# Designing a minibinder against a plasmid stabilization protein

The target is a bacterial plasmid stabilization protein. The site considered here spans strands and helices, mixing hydrophobic side chains with polar and charged ones.

Target sequence: MILKNVGSVPQTPIYLPEARNAVKKLPPAIKPSVKHGIERFINHPFDGKELVDELSSFRSIAIGKYRIIYMIIEKQRLIEIYFIGHRRDVYMSFKELLEKINKSPF

Starting binder, a helical design of 68 residues: QDEWAELFSLLRSMKAKELRREYKRWKKKFEELAERLAKESPEAAREAARNLRLFEHYAASADLKEDQ

Backbone model:
């Protein structure tokens, strides 16, 4: 017997507006692989790299040259996807997004 | 408390098409729960606000699910 009951990991990605738009705008050649990578990764959400400093509540995963920035919401079994972008500028763009949306002092 | 998790569990059992048809009804369910629970404490009010936001993102993401 397998203990798969605990395997009900966060199974539902929810995309914030910028992440939703990014998925829709992905080049057709890479959109399937990015979406497939996300589907695979949501079954292993803790494998993502924990970010540091002011971003410490977030994690990121790499799919090719793209990065997905997300937060795990364990109580609700959700994964909140904040940003998707090319590795070249994803972290700068995400910091800019946070300043615009949250402006949380901490 | 567990009421939020129960509501999200029911929500997760719905197909994206069903949720689109029932959006207003589900929004109302979340708003009514939020209104009732937010009265209990400042912490509960913050949790309620967070869960209302999570619901809106969930509903907006439904178009990106299975059919995506």
């Amino acid at each position: 017997m397998i203990l798969k009951n605990v395997g009900s990991v966060p199974q539902t990605p929810i995309y914030l507006p910028e992440a939703r738009n990014a998925v829709k705008k992905l080049p057709p050649a890479i959109k399937p692989s990015v979406k497939h990578g996300i589907e695979r990764f949501i079954n292993h959400p803790f494998d993502g790299k924990e970010l540091v400093d002011e971003l410490s509540s977030f994690r990121s995963i790499a799919i090719g040259k793209y990065r997905i920035i997300y937060m795990i919401i364990e109580k609700q079994r959700l994964i909140e996807i904040y940003f998707i972008g090319h590795r070249r500028d994803v972290y700068m763009s995400f910091k800019e997004l946070l300043e615009k949306i949250n402006k949380s002092p901490f | 408390q567990d009421e939020w998790a129960e509501l999200f569990s029911l929500l997760r059992s719905m197909k994206a098409k069903e949720l689109r048809r029932e959006y207003k009804r589900w929004k109302k369910k979340f708003e009514e729960l939020a209104e009732r629970l937010a009265k209990e404490s400042p912490e509960a009010a913050r949790e309620a606000a967070r869960n209302l936001r999570l619901f809106e993102h969930y509903a907006a993401s439904a178009d990106l699910k299975e059919d995506q």

Every structure and binding effect below is computed rather than measured. Each step edits the baseline, meaning the best binder so far, and is judged against it.

## 1. Position 62

The edit is A to K at position 62, in helix 3. The starting binder has no reliable placement on the target, so A62 has no contacts to describe. Scored against the target, the variant shows essentially no change in predicted affinity. It cannot be placed reliably either, and the baseline stands.

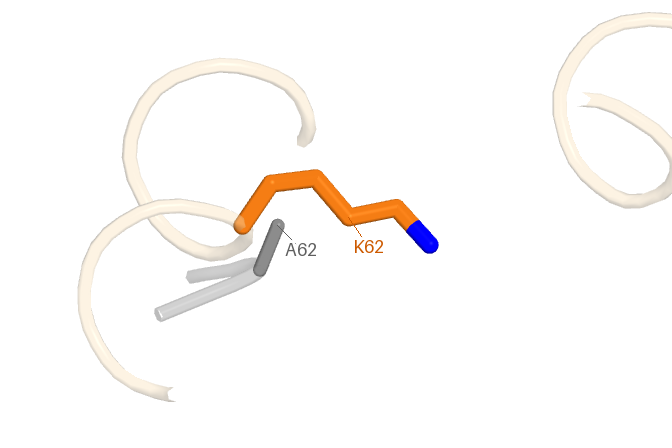
A to K at position 62, with the old side chain gray and the new one orange; target residues, blue in close-ups, are too distant to appear here. Dashes in these pictures mark polar contacts in a single prediction; a bond that most other predictions lack is treated as absent in the text.

## 2. Positions 4, 5 and 65

The edits are W to F at position 4 and A to L at position 5, in helix 1, and K to F at position 65, in helix 3. The old contacts are again unknown. Predicted binding after these edits is much stronger, and all three enter the baseline.

F65 lies against target Y15, V23, K31, K35 and I38. L5 rests on target Q76 and R77, while F4 only grazes Q76. An aromatic ring plausibly suits a lysine-rimmed hydrophobic patch better than another lysine, but this step cannot divide the credit.

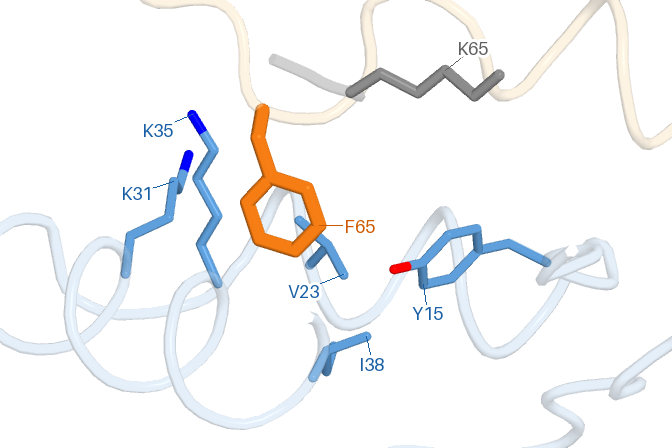
K to F at position 65 beside target Y15, V23, K31, K35 and I38, with the old binder overlaid on the new pose.

## 3. Position 65

The edit is F to M at position 65, replacing the ring on that patch. Introduce it and what you get is a large decline in predicted binding, so F65 stays.

Methionine keeps target Y15, V23 and K35, adding a backbone hydrogen bond with K35, but loses K31 and I38. Binder S61 shifts its packing from target Y15 to I14. A flexible chain probably covers the patch less well than a broad ring.

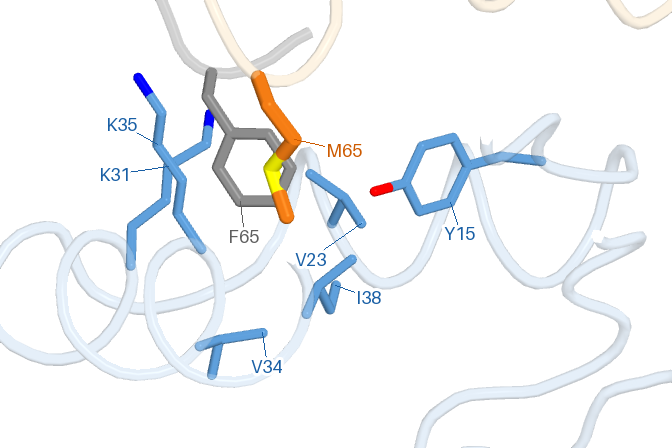
F to M at position 65, with target Y15, V23, K31, K35 and I38.

## 4. Position 57

The edit is H to L at position 57, in helix 3. The histidine touches target I14, L16 and P17 and hydrogen-bonds to R20. This variant shows a loss in predicted affinity and is dropped.

Leucine preserves the hydrophobic contacts but cannot form the hydrogen bond, and binder A60 also parts from target R20. Packing alone seems insufficient here.

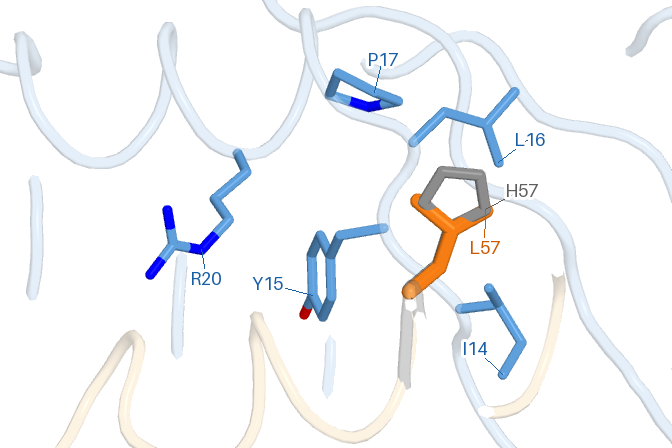
H to L at position 57, with target I14, L16, P17 and R20.

## 5. Positions 4, 8 and 51

The edits are F to Y at position 4, F to W at position 8 and N to K at position 51. F4 grazes target Q76, F8 in helix 1 rests on target L78, and N51 in helix 3 hydrogen-bonds to Q76. Modelled binding after these edits is weaker, and none is kept.

Y4 now sits against target Q76 and W8 adds target I14, but K51 hardly reaches Q76, and binder L5 leaves target R77. The losses may outweigh the added packing, though no edit is isolated.

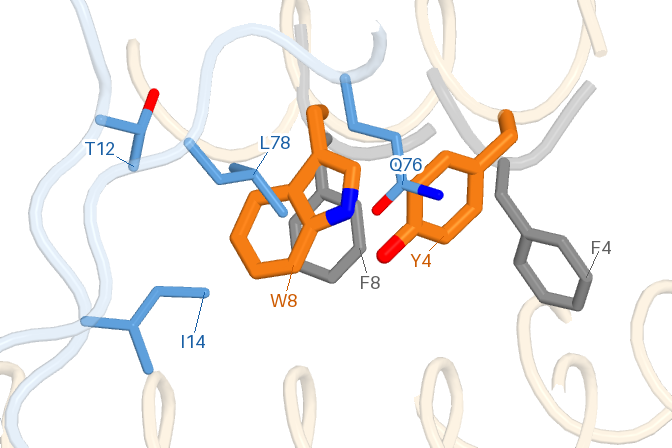
F to W at position 8 and F to Y at position 4, with target T12, I14, Q76 and L78.

## 6. Position 57

The edit is H to V at position 57, where histidine spans target I14, L16, P17 and R20. Introduce valine and predicted binding declines sharply, so H57 stays.

Valine reaches only target I14. Binder L54 also loses target E80, and binder A60 loses target R20. Giving up packing as well as the hydrogen bond may explain why valine costs more than leucine.

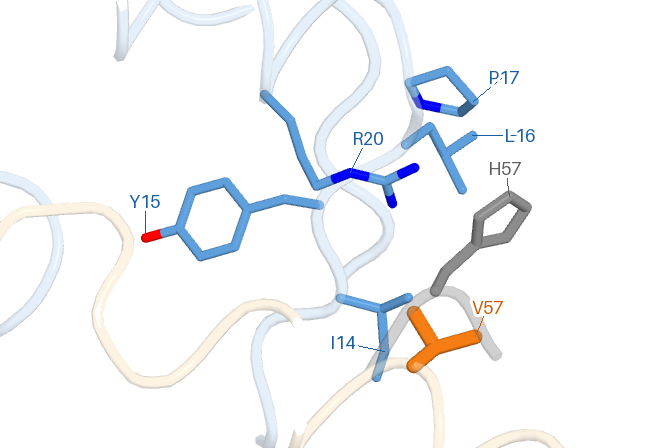
H to V at position 57, with target I14, L16, P17 and R20.

## 7. Position 65

The edit is F to I at position 65, whose ring covers the patch around target Y15, V23 and I38. Scored against the target, the variant shows a large loss in predicted affinity and is discarded.

Isoleucine touches only target Y15, and binder H57 loses its hydrogen bond to target R20. As with methionine, hydrophobicity apparently cannot substitute for the ring's size and shape.

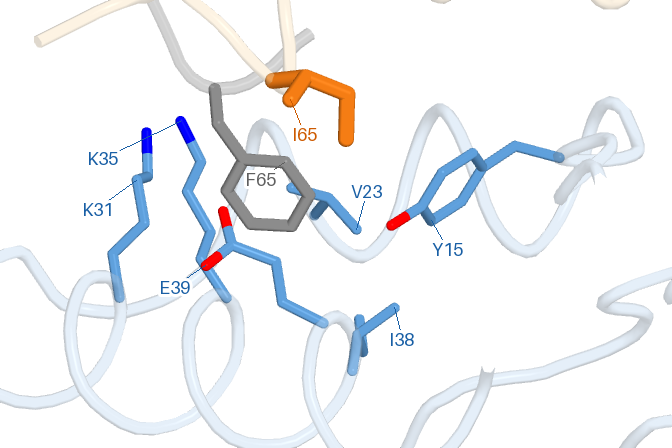
F to I at position 65, with target Y15, V23, K31, K35 and I38.

## 8. Position 10

The edit is L to P at position 10, a helix 1 residue with no lasting target contact. Predicted binding after this edit is stronger, and P10 joins the baseline.

Proline makes no lasting contact either. Binder R12 moves near the like-charged target R77, while binder L5 loses its packing there. These contacts do not explain the gain. Proline often bends or breaks helices, so it might reposition helix 1.

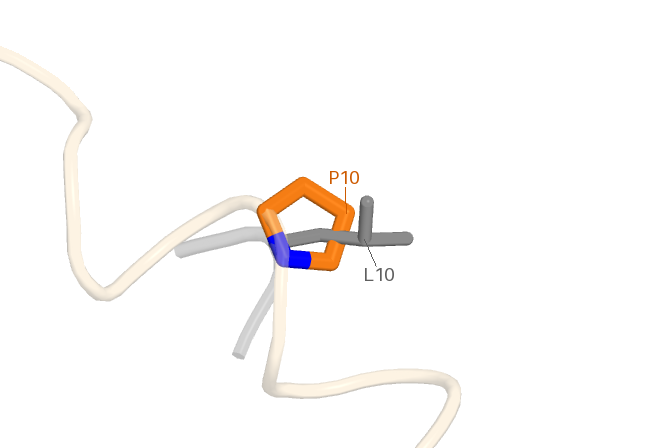
L to P at position 10, with no target residue near enough to draw.

## 9. Position 54

The edit is L to H at position 54, in helix 3, where leucine lies against target I14 and E80. Introduce it and what you get is an improvement in predicted binding, so H54 is carried forward.

Histidine keeps those contacts, adds target L78 and hydrogen-bonds to E80. It probably suits a carboxylate beside hydrophobic residues better than leucine does. Elsewhere, binder D2 gains a salt bridge with target K75, and hydrogen bonding to target Q76 passes from binder R50 and N51 to D2 and L5.

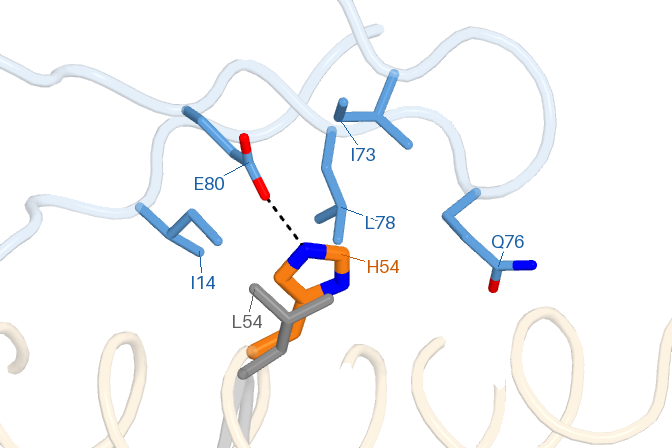
L to H at position 54, with target I14, L78 and E80.

## 10. Position 51

The edit is N to K at position 51, which now rests on target Q76. The variant shows a loss in computed affinity, so N51 stays.

Lysine still touches Q76, but binder D2 loses its salt bridge, L5 its backbone hydrogen bond, and R12 its packing on target T12. Extra positive charge near target K75 may unsettle this network, which would also fit step 5.

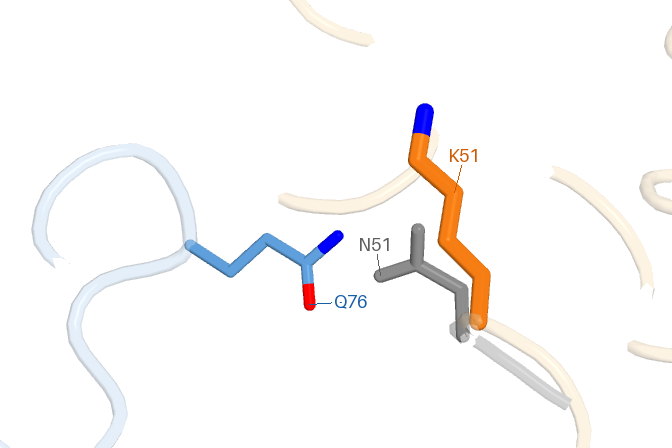
N to K at position 51, with target Q76.

## 11. Position 64

The edit is L to W at position 64, in helix 3. Leucine contacts target Y15, R20, V23 and K24. Predicted binding after the edit is much weaker, and L64 is retained.

Tryptophan hydrogen-bonds to target Y15 and reaches I38, but leaves R20 and K24. Binder F65 loses target V23, suggesting that the bulky ring crowds its neighbour.

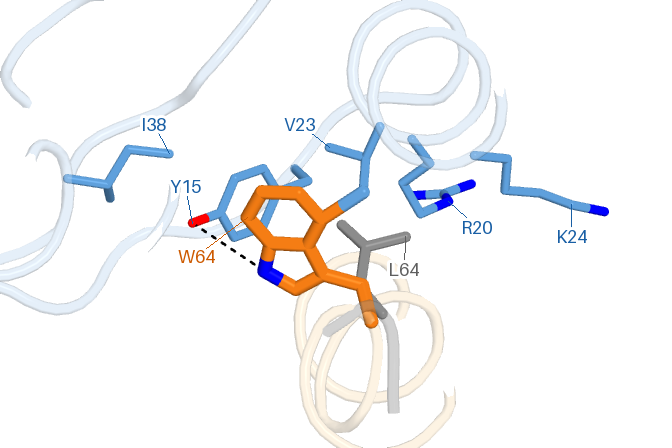
L to W at position 64, with target Y15, R20, V23, K24 and I38.

## 12. Positions 12, 53 and 65

The edits are R to S at position 12, R to L at position 53 and F to D at position 65. R12, in helix 1, hydrogen-bonds to target T12 and the backbone of Q76 and R77. Binder R53, in helix 3, has no stable contact, and F65 covers the hydrophobic patch. Introduce these edits and predicted binding declines steeply, so none is kept.

The binder can no longer be placed reliably. Putting a charge on the patch and removing the arginine are both plausible causes.

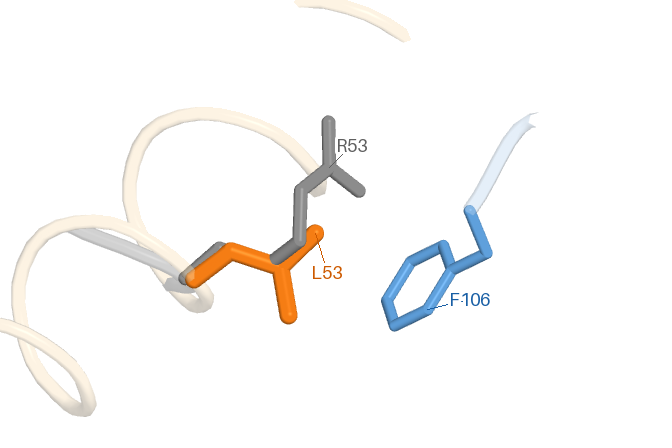
R to L at position 53 near target F106, with the variant overlaid on the baseline's pose.

## 13. Position 12

The edit is R to Q at position 12, where arginine links target T12 with the backbone of Q76 and R77. This variant shows a large loss in predicted affinity, so R12 stays.

Glutamine holds target T12 but misses the backbone. Binder F8 leaves target L78, and binder D2 loses its salt bridge. Arginine's reach and hydrogen-bond donors likely help anchor helix 1.

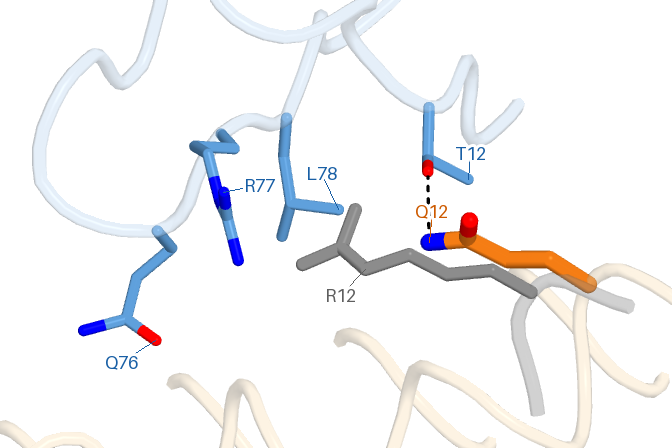
R to Q at position 12, with target T12, Q76, R77 and L78.

## 14. Positions 47, 57 and 58

The edits, all in helix 3, are E to W at position 47, H to W at position 57 and Y to I at position 58. E47 forms a salt bridge with target K75, H57 engages target L16, P17 and R20, and Y58 lies on target T12 and I14. Modelled binding after these edits is much weaker, and the baseline stands.

W47 merely brushes target Q76, W57 packs without bonding to target R20, and I58 keeps only target I14. Binder D2 also loses target K75 and Q76. Lost polar pairing is a likely cause, but the edits cannot be separated.

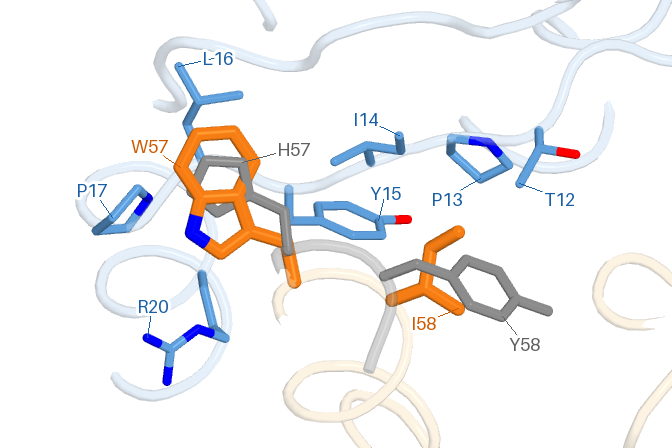
H to W at position 57 and Y to I at position 58, with target T12, I14, L16, P17 and R20.

## 15. Positions 12, 53 and 64

The edits are R to L at position 12, R to M at position 53 and L to A at position 64. R12 bonds to target T12, Q76 and R77, R53 has no regular partner, and L64 touches target Y15, R20, V23 and K24. Introduce them and what you get is a large decline in predicted binding, so all are dropped.

No dependable placement emerges. Leucine lacks arginine's side-chain donors and alanine offers little surface, so both helices may lose their hold.

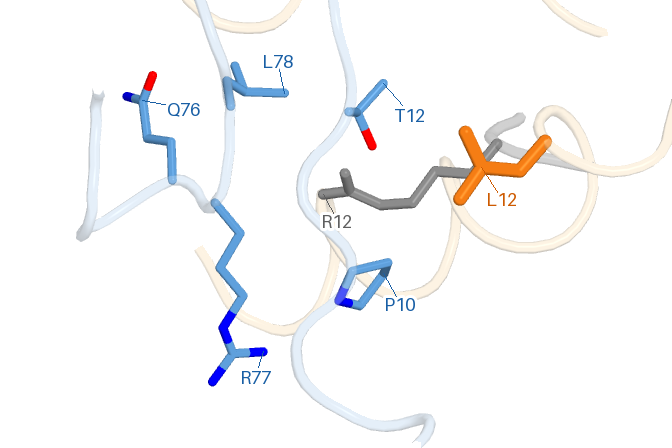
R to L at position 12, with target T12, Q76, R77 and L78.

## 16. Positions 12, 54 and 65

The edits are R to S at position 12, H to V at position 54 and F to E at position 65. R12 bonds to target T12, Q76 and R77, H54 bonds to target E80, and F65 covers the patch around target Y15. The variant shows a large loss in predicted affinity and is not kept.

Its position on the target is uncertain, so no new contacts can be read. As in step 12, a short residue at 12 and an acid at 65 are suspects, now alongside the missing histidine.

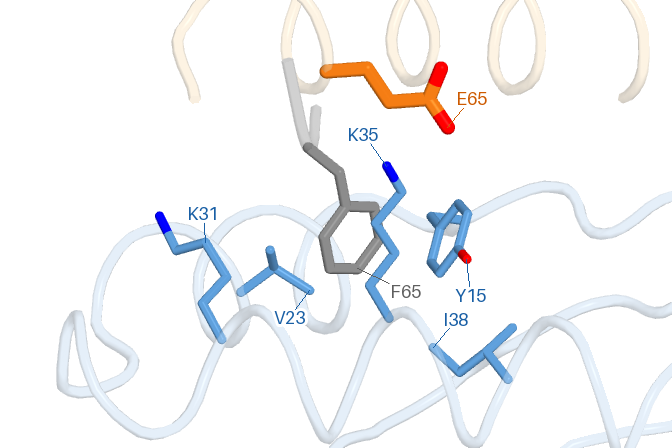
F to E at position 65 beside target Y15, V23, K31, K35 and I38, with the variant overlaid on the baseline's pose.

## What this target wants

The best design comes from step 9. It carries F4, L5, P10, H54 and F65, has a confidently modelled interface, and is predicted to bind far better than the start.

Final sequence: QDEFLELFSPLRSMKAKELRREYKRWKKKFEELAERLAKESPEAAREAARNLRHFEHYAASADLFEDQ

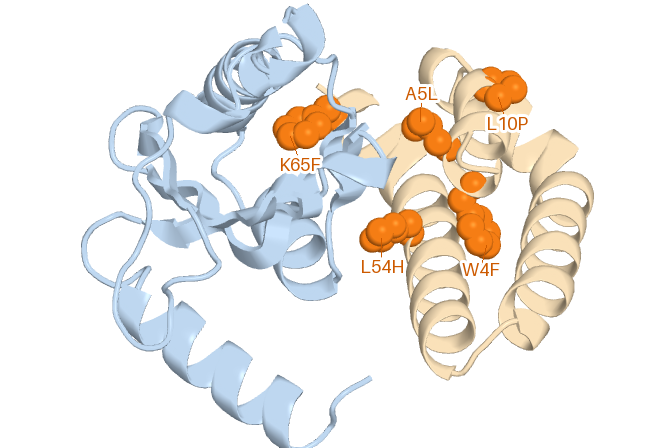
The final complex, with the target pale blue, the binder pale orange and side chains that differ from the start as orange spheres.

On binder helix 3, the predictions favor phenylalanine at 65 and a medium-sized hydrophobic residue, leucine, at 64, covering the patch around target Y15 and V23. They favor histidines at 54 and 57, which pack while hydrogen-bonding to target E80 and R20, respectively.

On helix 1, they favor arginine at 12, reaching the target backbone, and proline at 10, for unclear reasons. Binder L5 and F8 add packing, and acidic D2 and E47 pair with target K75, though none of these is tested alone.

The predictions disfavor trading the ring at 65 for a nonaromatic chain, enlarging 64 to tryptophan, shortening the arginine at 12, placing lysine at 51, and using purely hydrophobic side chains at 54 or 57.